# Pairing a nanobody with the helix and strand of a DUF3194 protein

The site on this DUF3194 domain-containing protein from Methanothermobacter posed a mixed chemical problem. A helix carrying lysines and acidic residues lay beside a strand rich in isoleucine and aspartate, so a binder had to accommodate charges, nonpolar surface and exposed backbone in a small space. All structures and binding effects described here were computed, and none was measured.

Target sequence: MKKLTKEDSDKIAKLLSTTIEKFIFSKISKKEIRDIDITIVLDYEKGLDVDISIELIPYESSKIEPEIVKEAINLAYKELDQHIQHLDAPP

Starting nanobody: QVQLQESGGGLVQAGGSLRLSCAASGSTISNNPAGWYRQAPGKQREFVAISQNRGTTYAGSVKGRFTISRDNAKNTVYLQMNSLEPEDTAVYYCNVEIGGEDYWGQGTQVTVSA

Backbone model:
């Protein structure tokens, strides 16, 4: 994986958080979720290493399937891979 | 006119804590990406943390030690810095992106002594 510039970190953060939020609300009504807390860690030491953590905070009466978080994270990594492949494309 | 004012920097011993504040005027920071960057002497400015739409993003070098937060009522962004190390020494800059334009503060100096 090609080492990314620091300027790309803002784009990656926006890409991941937007992807996750859109996916979760495509599966779960906004009336059932009080908050989504997304935490991303970008580490550039050996190329780009990304760690994604999501906490869903449902309203008291809501029941949320835990698989939705795993799916959101998987989708976010997939979108990130596609974005990075675009940046690595030959001129 | 959007203006950002950082405060809270200073001299602290390694292991100590500081809380930086970035007060915005001239526009609301609600729903706008806001973050912190730092620049040590002779080095390029580097990303520290950003807060945006339900998400926070951190550089690996500050993971678990720094926390970004907001108070929309005070139109202010914070950076809580714990377990400070000498390599955290830098001028810290606040950034807010409004309407596709980046706005920066003047910076606040953080110095961590061994």
């Amino acid at each position: 994986m090609k080492k990314l510039t620091k300027e790309d970190s803002d784009k990656i953060a926006k890409l991941l958080s937007t992807t996750i939020e859109k996916f979760i609300f495509s599966k779960i009504s906004k009336k059932e979720i009080r908050d989504i807390d997304i935490t991303i860690v970008l580490d550039y030491e050996k190329g780009l290493d990304v760690d994604i953590s999501i906490e869903l905070i449902p309203y008291e009466s809501s029941k949320i399937e835990p698989e939705i978080v795993k799916e959101a994270i998987n989708l976010a990594y997939k979108e990130l891979d596609q974005h990075i492949q675009h940046l690595d494309a030959p001129p | 006119q959007v203006q950002l004012q950082e405060s809270g920097g200073g001299l602290v011993q390694a292991g100590g804590s500081l809380r930086l504040s970035c007060a915005a005027s001239g526009s609301t920071i609600s729903n706008n990406p806001a973050g912190w960057y730092r620049q040590a002497p002779g080095k390029q400015r580097e990303f520290v943390a950003i807060s945006q739409n339900r998400g926070t993003t951190y550089a690996g070098s500050v993971k678990g030690r720094f926390t970004i937060s907001r108070d929309n009522a005070k139109n202010t962004v914070y950076l809580q810095m714990n377990s400070l190390e000498p390599e955290d020494t830098a001028v810290y800059y606040c950034n807010v992106e409004i309407g596709g334009e980046d706005y920066w503060g003047q910076g606040t100096q953080v110095t961590v002594s061994a």

Residues are numbered sequentially along each chain, without an antibody numbering scheme. Changes always refer to the binder, and target residues are identified as such.

In the starting model, the binder's CDR2 loop and adjoining framework formed backbone hydrogen bonds with target Ile38, Ile40 and Leu42. Binder Tyr37, Gln52 and Glu97 met the helix. This was the first working design, and each mutant was built on and compared with the working design of the time.

## Isoleucine 50 to leucine, threonine 57 to valine

In CDR2, Ile50 grazed target Asp10 and Ala13, while Thr57 rested against target Ala13, Ile40 and Leu42. With these changes, the binder was predicted to hold the target more loosely.

Leu50 remained marginal and Val57 kept the same neighbors, so the contacts did not explain the loss. The mutant was set aside.

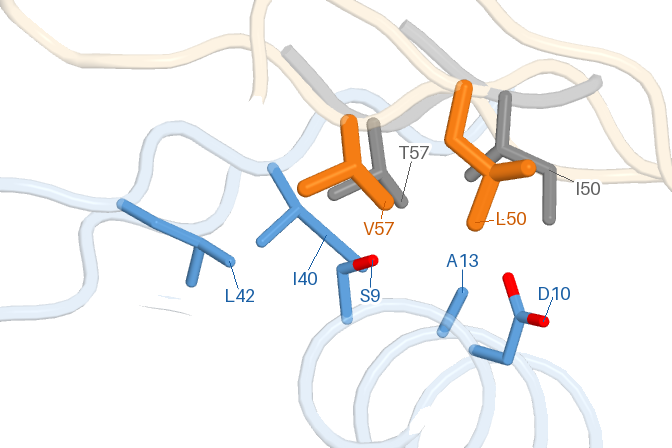
Threonine 57 to valine and isoleucine 50 to leucine near target Asp10, Ala13, Ile40 and Leu42, with old side chains gray, new ones orange and target residues blue. Each close-up shows one of several predicted models, with close polar atoms joined by dashes; some don't hold up in repeat predictions, and the text doesn't count them.

## Alanine 34 to valine, glutamine 52 to arginine, threonine 57 to valine

Ala34 in CDR1 had no lasting contact. Gln52 in CDR2 lay against target Lys14 and hydrogen-bonded to Ser17, and Thr57 sat between helix and strand. What these changes did, in the model, was reduce binding.

Both valines behaved like the residues they replaced. Arg52 touched target Ala13 and Lys14 but lost the Ser17 bond, and its positive charge beside a lysine may have added to the cost. Nothing was carried forward.

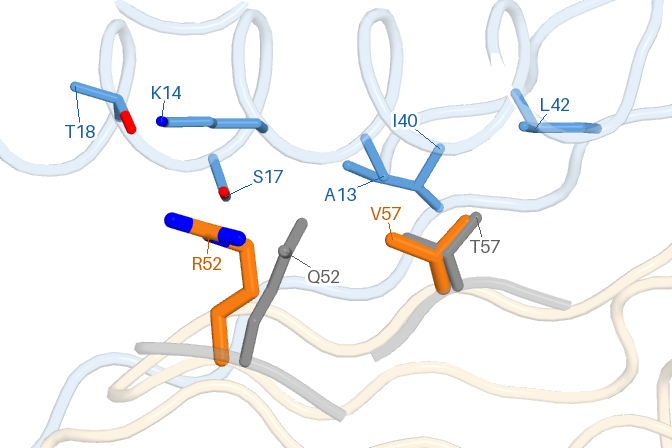
Threonine 57 to valine and glutamine 52 to arginine, with target Ala13, Lys14, Ser17, Ile40 and Leu42.

## Isoleucine 50 to valine, tyrosine 58 to asparagine

Ile50 only brushed the helix. Tyr58 in CDR2 leaned on target Thr39 and paired its backbone with Ile40 and Leu42. After these changes, predicted affinity was about level with the working design.

The pose was different, however: Val50 met target Ile73, and Asn58 bonded to target Ile52, Ser53 and Ile54. The tie therefore said little about the original site, and the working design stayed.

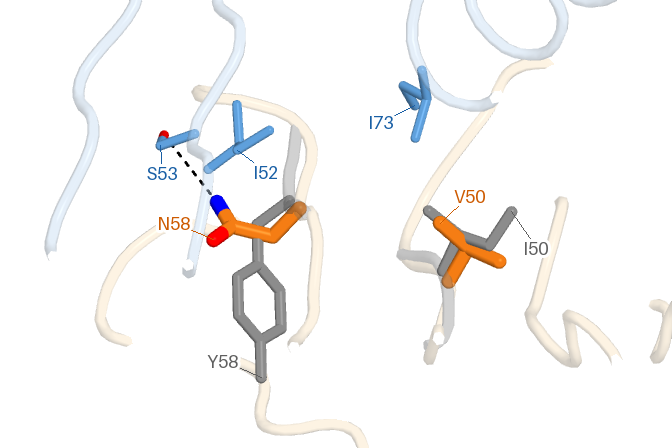
Tyrosine 58 to asparagine and isoleucine 50 to valine near target Ile52, Ser53 and Ile73, with the old binder laid onto the new pose.

## Asparagine 53 to alanine, arginine 54 to serine, tyrosine 58 to phenylalanine

Asn53 in CDR2 skimmed target Glu21, and Tyr58 lay on target Thr39. Arg54 contacted target Glu21, Phe25 and Ile36, with salt bridges to Glu21 and Asp35. By the calculation, these changes appeared to compromise binding.

Ala53 lost touch, while Phe58 preserved tyrosine's contacts. Ser54 hydrogen-bonded to target Glu21 but gave up the salt bridges and the reach to Phe25 and Ile36, suggesting it was too small. The mutant was dropped.

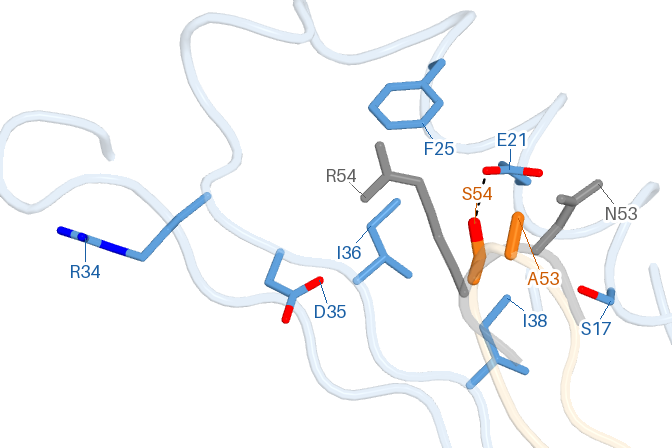
Arginine 54 to serine and asparagine 53 to alanine, with target Glu21, Phe25, Asp35 and Ile36.

## Isoleucine 50 to valine, tyrosine 58 to glutamate, glutamate 97 to glutamine

Ile50 was peripheral, Tyr58 lay along the strand, and Glu97 in CDR3 formed a salt bridge with target Lys14. This mutant was predicted to bind far more loosely.

It had no reliable pose, so the cause could not be assigned, although glutamine lacks the charge for that salt bridge. The working design was kept.

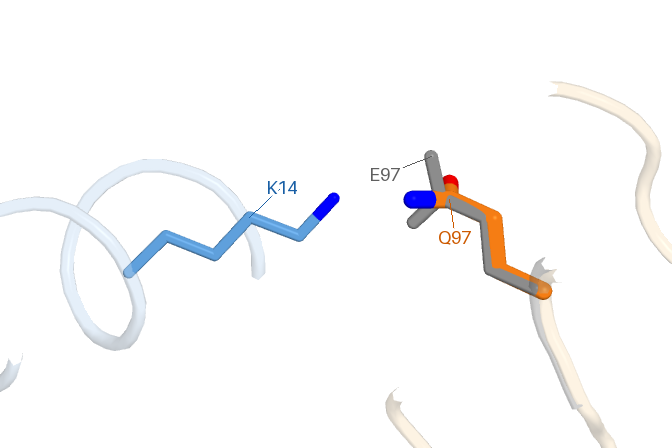
Glutamate 97 to glutamine beside target Lys14, with the mutant laid onto the earlier pose.

## Glycine 55 to lysine, tyrosine 58 to phenylalanine, alanine 59 to glycine

Along CDR2, Gly55 grazed target Ile38, Tyr58 covered target Thr39, and Ala59 brushed target Val41 and Leu42. The predicted effect was a sharp reduction in binding.

The model could not place this mutant with confidence. A long, charged lysine may have fitted poorly near the strand's isoleucines, or the new glycine may have loosened the backbone. Neither idea was isolated, and the changes were discarded.

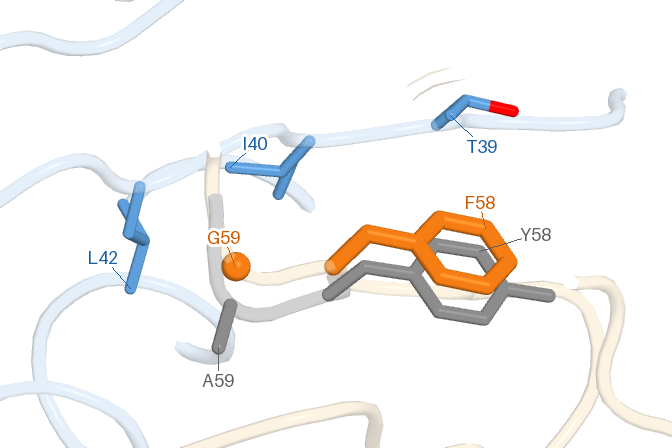
Tyrosine 58 to phenylalanine and alanine 59 to glycine, with target Thr39, Ile40 and Leu42.

## Proline 33 to valine, arginine 54 to lysine, threonine 56 to proline

Pro33 in CDR1 just reached target Lys14. Arg54 bridged target Glu21 and Asp35, and Thr56 in CDR2 paired its backbone with target Ile38 and Ile40. Afterward, computed affinity was roughly unchanged.

Val33 made no lasting contact, and Lys54 kept only the salt bridge to target Asp35. Pro56, lacking an amide hydrogen, lost the bond to target Ile38 but settled against Thr39. New packing may have offset the losses. The working design stayed.

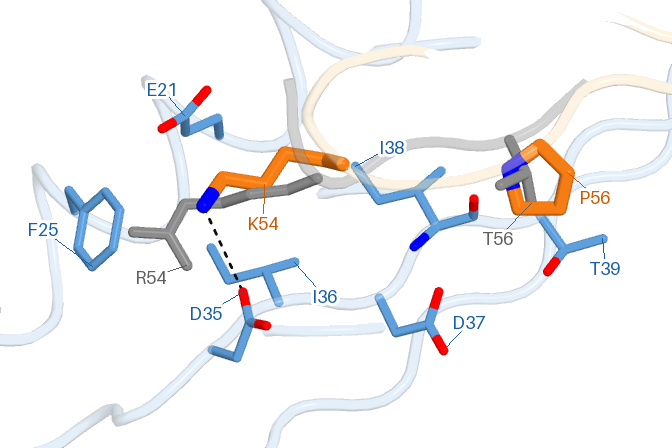
Arginine 54 to lysine and threonine 56 to proline, with target Glu21, Asp35, Ile38 and Thr39.

## Glycine 55 to isoleucine, tyrosine 58 to leucine

Gly55 scarcely met target Ile38, and the Tyr58 ring rested on target Thr39. In the model, the pair appeared to weaken binding.

Ile55 reached target Ser17, Ile38 and Ile40, but binder Arg54 stopped packing against target Glu21 and Phe25. Leu58 kept its backbone bonds without touching target Thr39. The added bulk at 55 may have disturbed its neighbor, and the mutant was set aside.

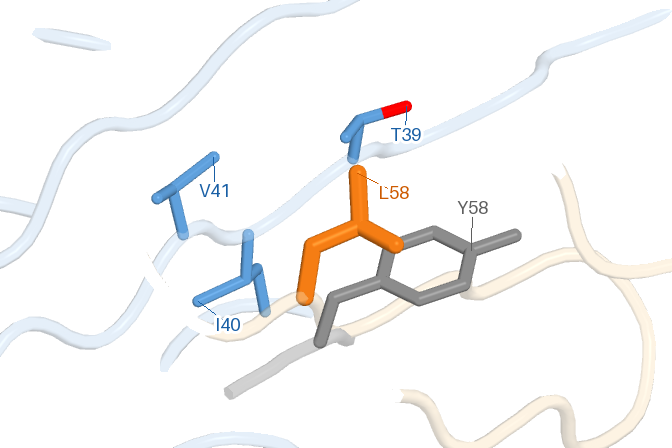
Tyrosine 58 to leucine, with target Thr39, Ile40 and Val41.

## Arginine 54 to phenylalanine, threonine 56 to arginine

Arg54 combined salt bridges with packing against target Glu21, Phe25 and Ile36, while Thr56 contributed through its backbone. With these changes, the binder was predicted to hold the target more tightly.

Phe54 retained that packing. Arg56 kept the backbone bonds and added a salt bridge to target Asp37. The pair plausibly divided the work better, putting a ring on the nonpolar patch and a positive charge by the acidic strand. This became the working design.

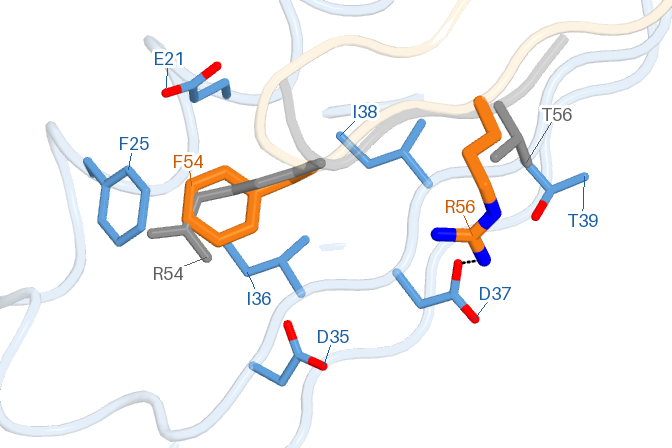
Arginine 54 to phenylalanine and threonine 56 to arginine, with target Glu21, Phe25, Ile36 and Asp37.

## Phenylalanine 54 to methionine, tyrosine 58 to lysine

Phe54 lay against target Glu21, Phe25 and Ile36, and Tyr58 against target Thr39. What these changes did was greatly reduce predicted binding.

The pose shifted. Met54 only grazed target Glu21 and Ile36, Lys58 kept a backbone bond only to target Ile40, and binder Thr57 left target Ala13. The two flexible side chains may have anchored CDR2 poorly. Neither was kept.

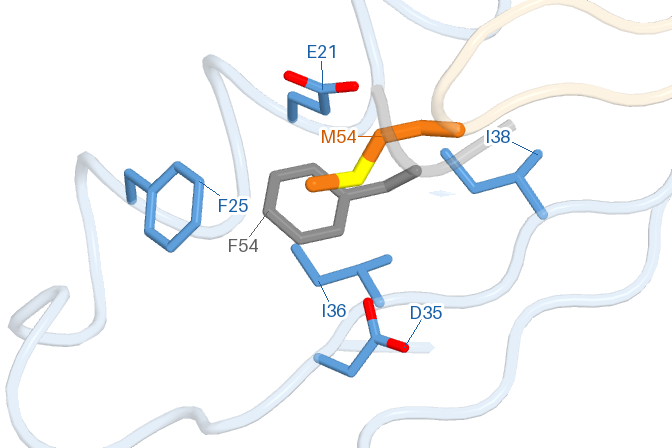
Phenylalanine 54 to methionine, with target Glu21, Phe25 and Ile36.

## Alanine 59 to valine, glutamate 97 to arginine

Ala59 brushed target Val41 and Leu42, and Glu97 paired with target Lys14. After these changes, the binder showed approximate parity in predicted affinity.

Val59 stayed marginal, and Arg97 found target Asp10 instead. Binder Tyr37 lost its bond to that aspartate, while binder Gln52 gained contact with target Ala13. One salt bridge apparently stood in for another, and the working design remained.

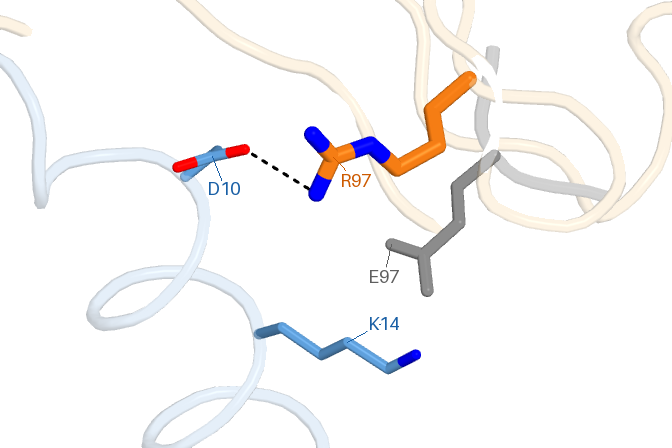
Glutamate 97 to arginine, with target Asp10 and Lys14.

## Glutamine 52 to tyrosine, threonine 57 to glycine

Gln52 lay against target Lys14 and Ser17, and Thr57 against target Ala13, Ile40 and Leu42. The calculation suggested that these changes compromised binding.

Tyr52 still reached both helix residues, but Gly57 scarcely touched the target. Emptying the space between helix and strand probably outweighed new contacts from binder Ile50 and Phe54. The mutant was dropped.

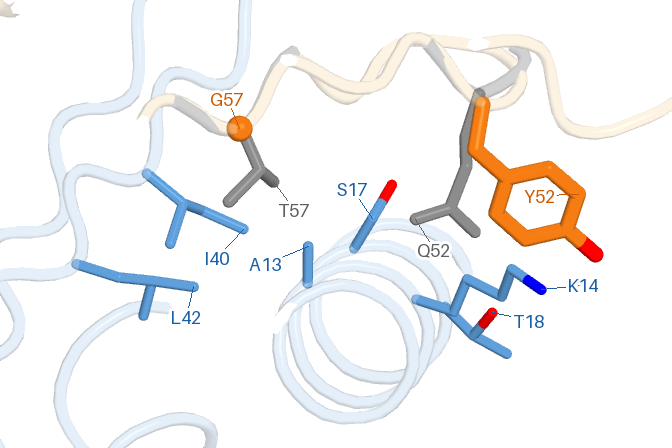
Glutamine 52 to tyrosine and threonine 57 to glycine, with target Ala13, Lys14, Ser17, Ile40 and Leu42.

## Threonine 57 to tyrosine, tyrosine 58 to threonine

Thr57 nestled among target Ala13, Ile40 and Leu42, while Tyr58 paired with the last two. This swap was predicted to bind much more loosely.

In a shifted pose, Tyr57 reached target Ser17, Ile20, Glu21, Ile38 and Ile40, and Thr58 paired with target Ile38 and Ile40. Binder Phe54 lost its packing on target Glu21 and its backbone bond to Ile38. The ring at 57 may have been too large despite its new contacts. The working design stayed.

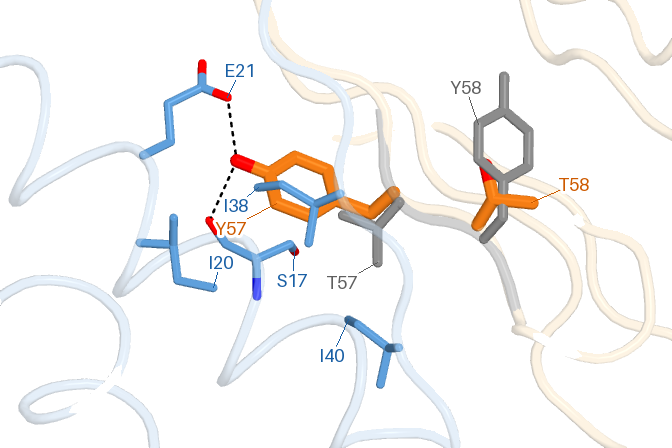
Threonine 57 to tyrosine and tyrosine 58 to threonine near target Ser17, Ile20, Glu21, Ile38 and Ile40, with the old binder laid onto the new pose.

## Proline 33 to isoleucine, glycine 55 to threonine

Pro33 now rested on target Lys14, and Gly55 grazed target Ser17 and Ile38. The predicted effect of these changes was to boost binding.

Ile33 kept the lysine contact. Thr55 fitted against target Ser17, Ile38 and Ile40 and hydrogen-bonded to Glu21, which binder Asn53 and Phe54 also engaged. Unlike the isoleucine tried earlier, threonine offered a hydroxyl as well as packing, which probably suited this partly polar spot. Both changes entered the working design.

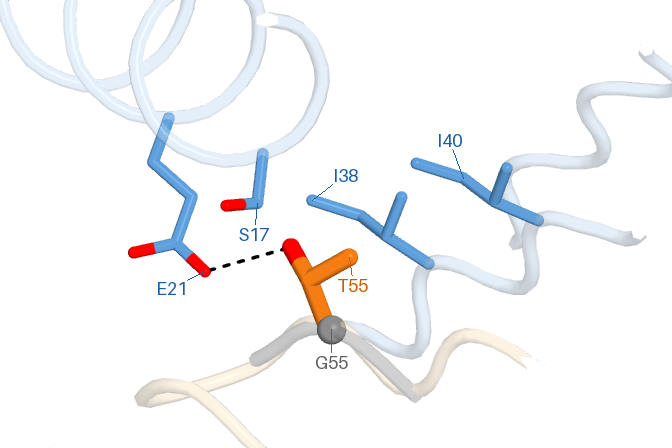
Glycine 55 to threonine, with target Ser17, Glu21, Ile38 and Ile40.

## Phenylalanine 54 to isoleucine, tyrosine 58 to leucine, glutamate 97 to tyrosine

Phe54 contacted target Glu21, Phe25 and Ile36, Tyr58 covered target Thr39, and Glu97 bridged to target Lys14. After these changes, the binder showed a gain in predicted affinity.

CDR2 slid about two residues along the strand. Ile54 lay against target Phe25 and Ile33 through Ile36, and Leu58 paired with target Ile38 and Ile40. Tyr97 rested on target Lys14, binder Tyr37 bonded to that lysine, and binder Arg45 bridged to target Asp10.

Leu58 had also appeared in a weaker mutant, so the benefit probably lay in the new arrangement as a whole. All three changes joined the working design.

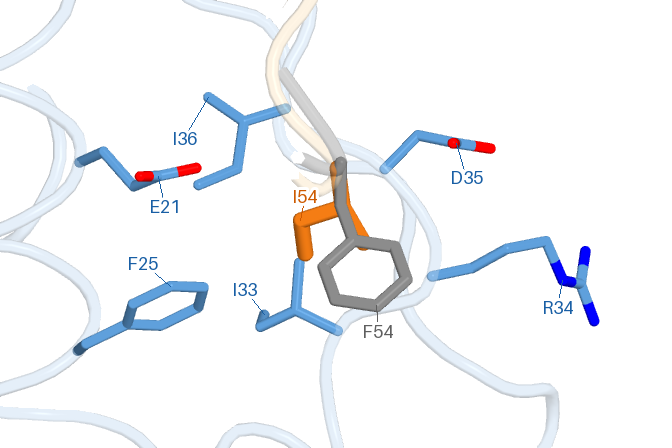
Phenylalanine 54 to isoleucine near target Phe25, Ile33, Arg34, Asp35 and Ile36, with the old binder laid onto the new pose.

## Arginine 56 to tyrosine, threonine 57 to alanine

Arg56 now formed salt bridges with target Asp35 and Asp37. Thr57 hydrogen-bonded to target Ser17 and touched Ile38 and Ile40. In the model, these changes appeared to compromise binding severely.

Tyr56 made only backbone bonds, back at target Ile38 and Ile40, and Ala57 touched only target Ile40. The lost charge and hydroxyl may have been holding the newer alignment. The mutant was discarded.

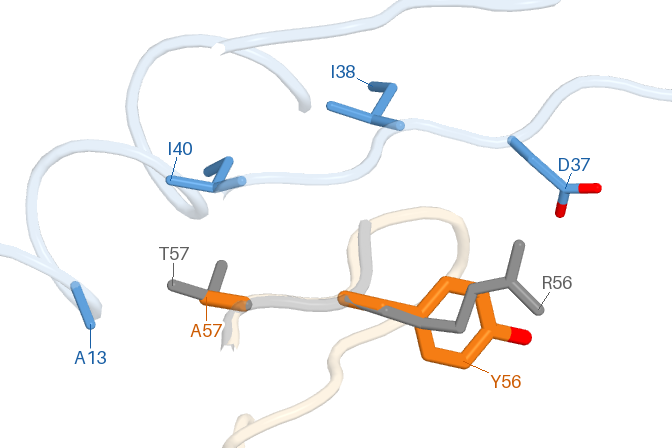
Arginine 56 to tyrosine and threonine 57 to alanine near target Ala13, Asp37, Ile38 and Ile40, with the old binder laid onto the new pose.

## Leucine 58 to arginine, tyrosine 97 to serine

Leu58 paired its backbone with target Ile38 and Ile40, and Tyr97 lay against target Lys14. This mutant was predicted to bind far more loosely.

No dependable pose emerged. Serine probably offered the lysine too little surface, and every mutant with a charge at 58 had fared badly, though always alongside other changes. The working design was kept.

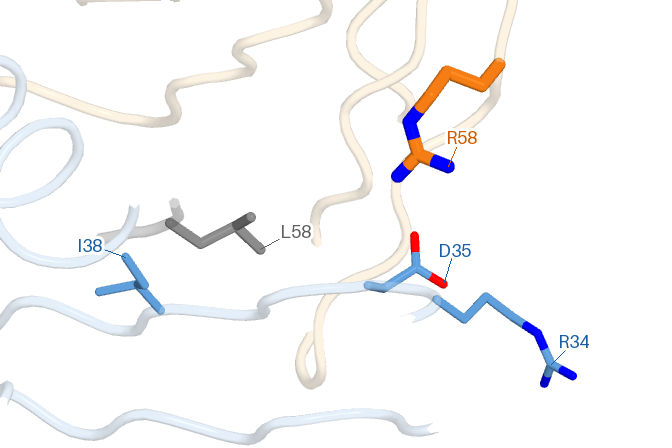
Leucine 58 to arginine near target Arg34, Asp35 and Ile38, with the mutant laid onto the earlier pose.

## The best design and what the target wants

The best design carried Ile33, Ile54, Thr55, Arg56, Leu58 and Tyr97. It was predicted to bind far better than the start, with a confidently modelled interface.

Final nanobody: QVQLQESGGGLVQAGGSLRLSCAASGSTISNNIAGWYRQAPGKQREFVAISQNITRTLAGSVKGRFTISRDNAKNTVYLQMNSLEPEDTAVYYCNVYIGGEDYWGQGTQVTVSA

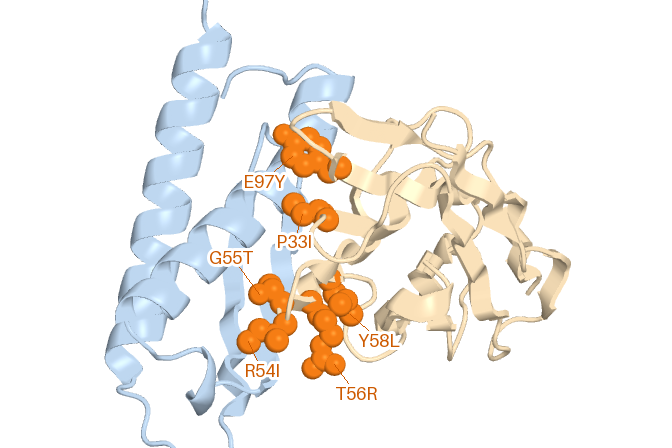
The whole final complex, with the target pale blue, the binder pale orange and side chains that differ from the start as orange spheres.

The predictions favored a CDR2 whose backbone paired with target Ile36, Ile38 and Ile40, supported by well-matched side chains. These were isoleucine or phenylalanine at 54 for the patch around target Phe25, threonine at 55 for target Glu21 and the nearby isoleucines, arginine at 56 for target Asp35 and Asp37, and threonine at 57 between helix and strand.

On the helix, they favored surrounding target Lys14 with packing from binder Ile33 and Tyr97, hydrogen bonds from Tyr37 and Asn95, and a salt bridge from Asp102. Binder Arg45 and Trp104 attended to target Asp10.

The predictions disfavored mutants that replaced Thr57, put a charge at 58, used serine or methionine at 54, or used lysine or isoleucine at 55. Because changes always came in groups, these preferences remain inferences about combinations.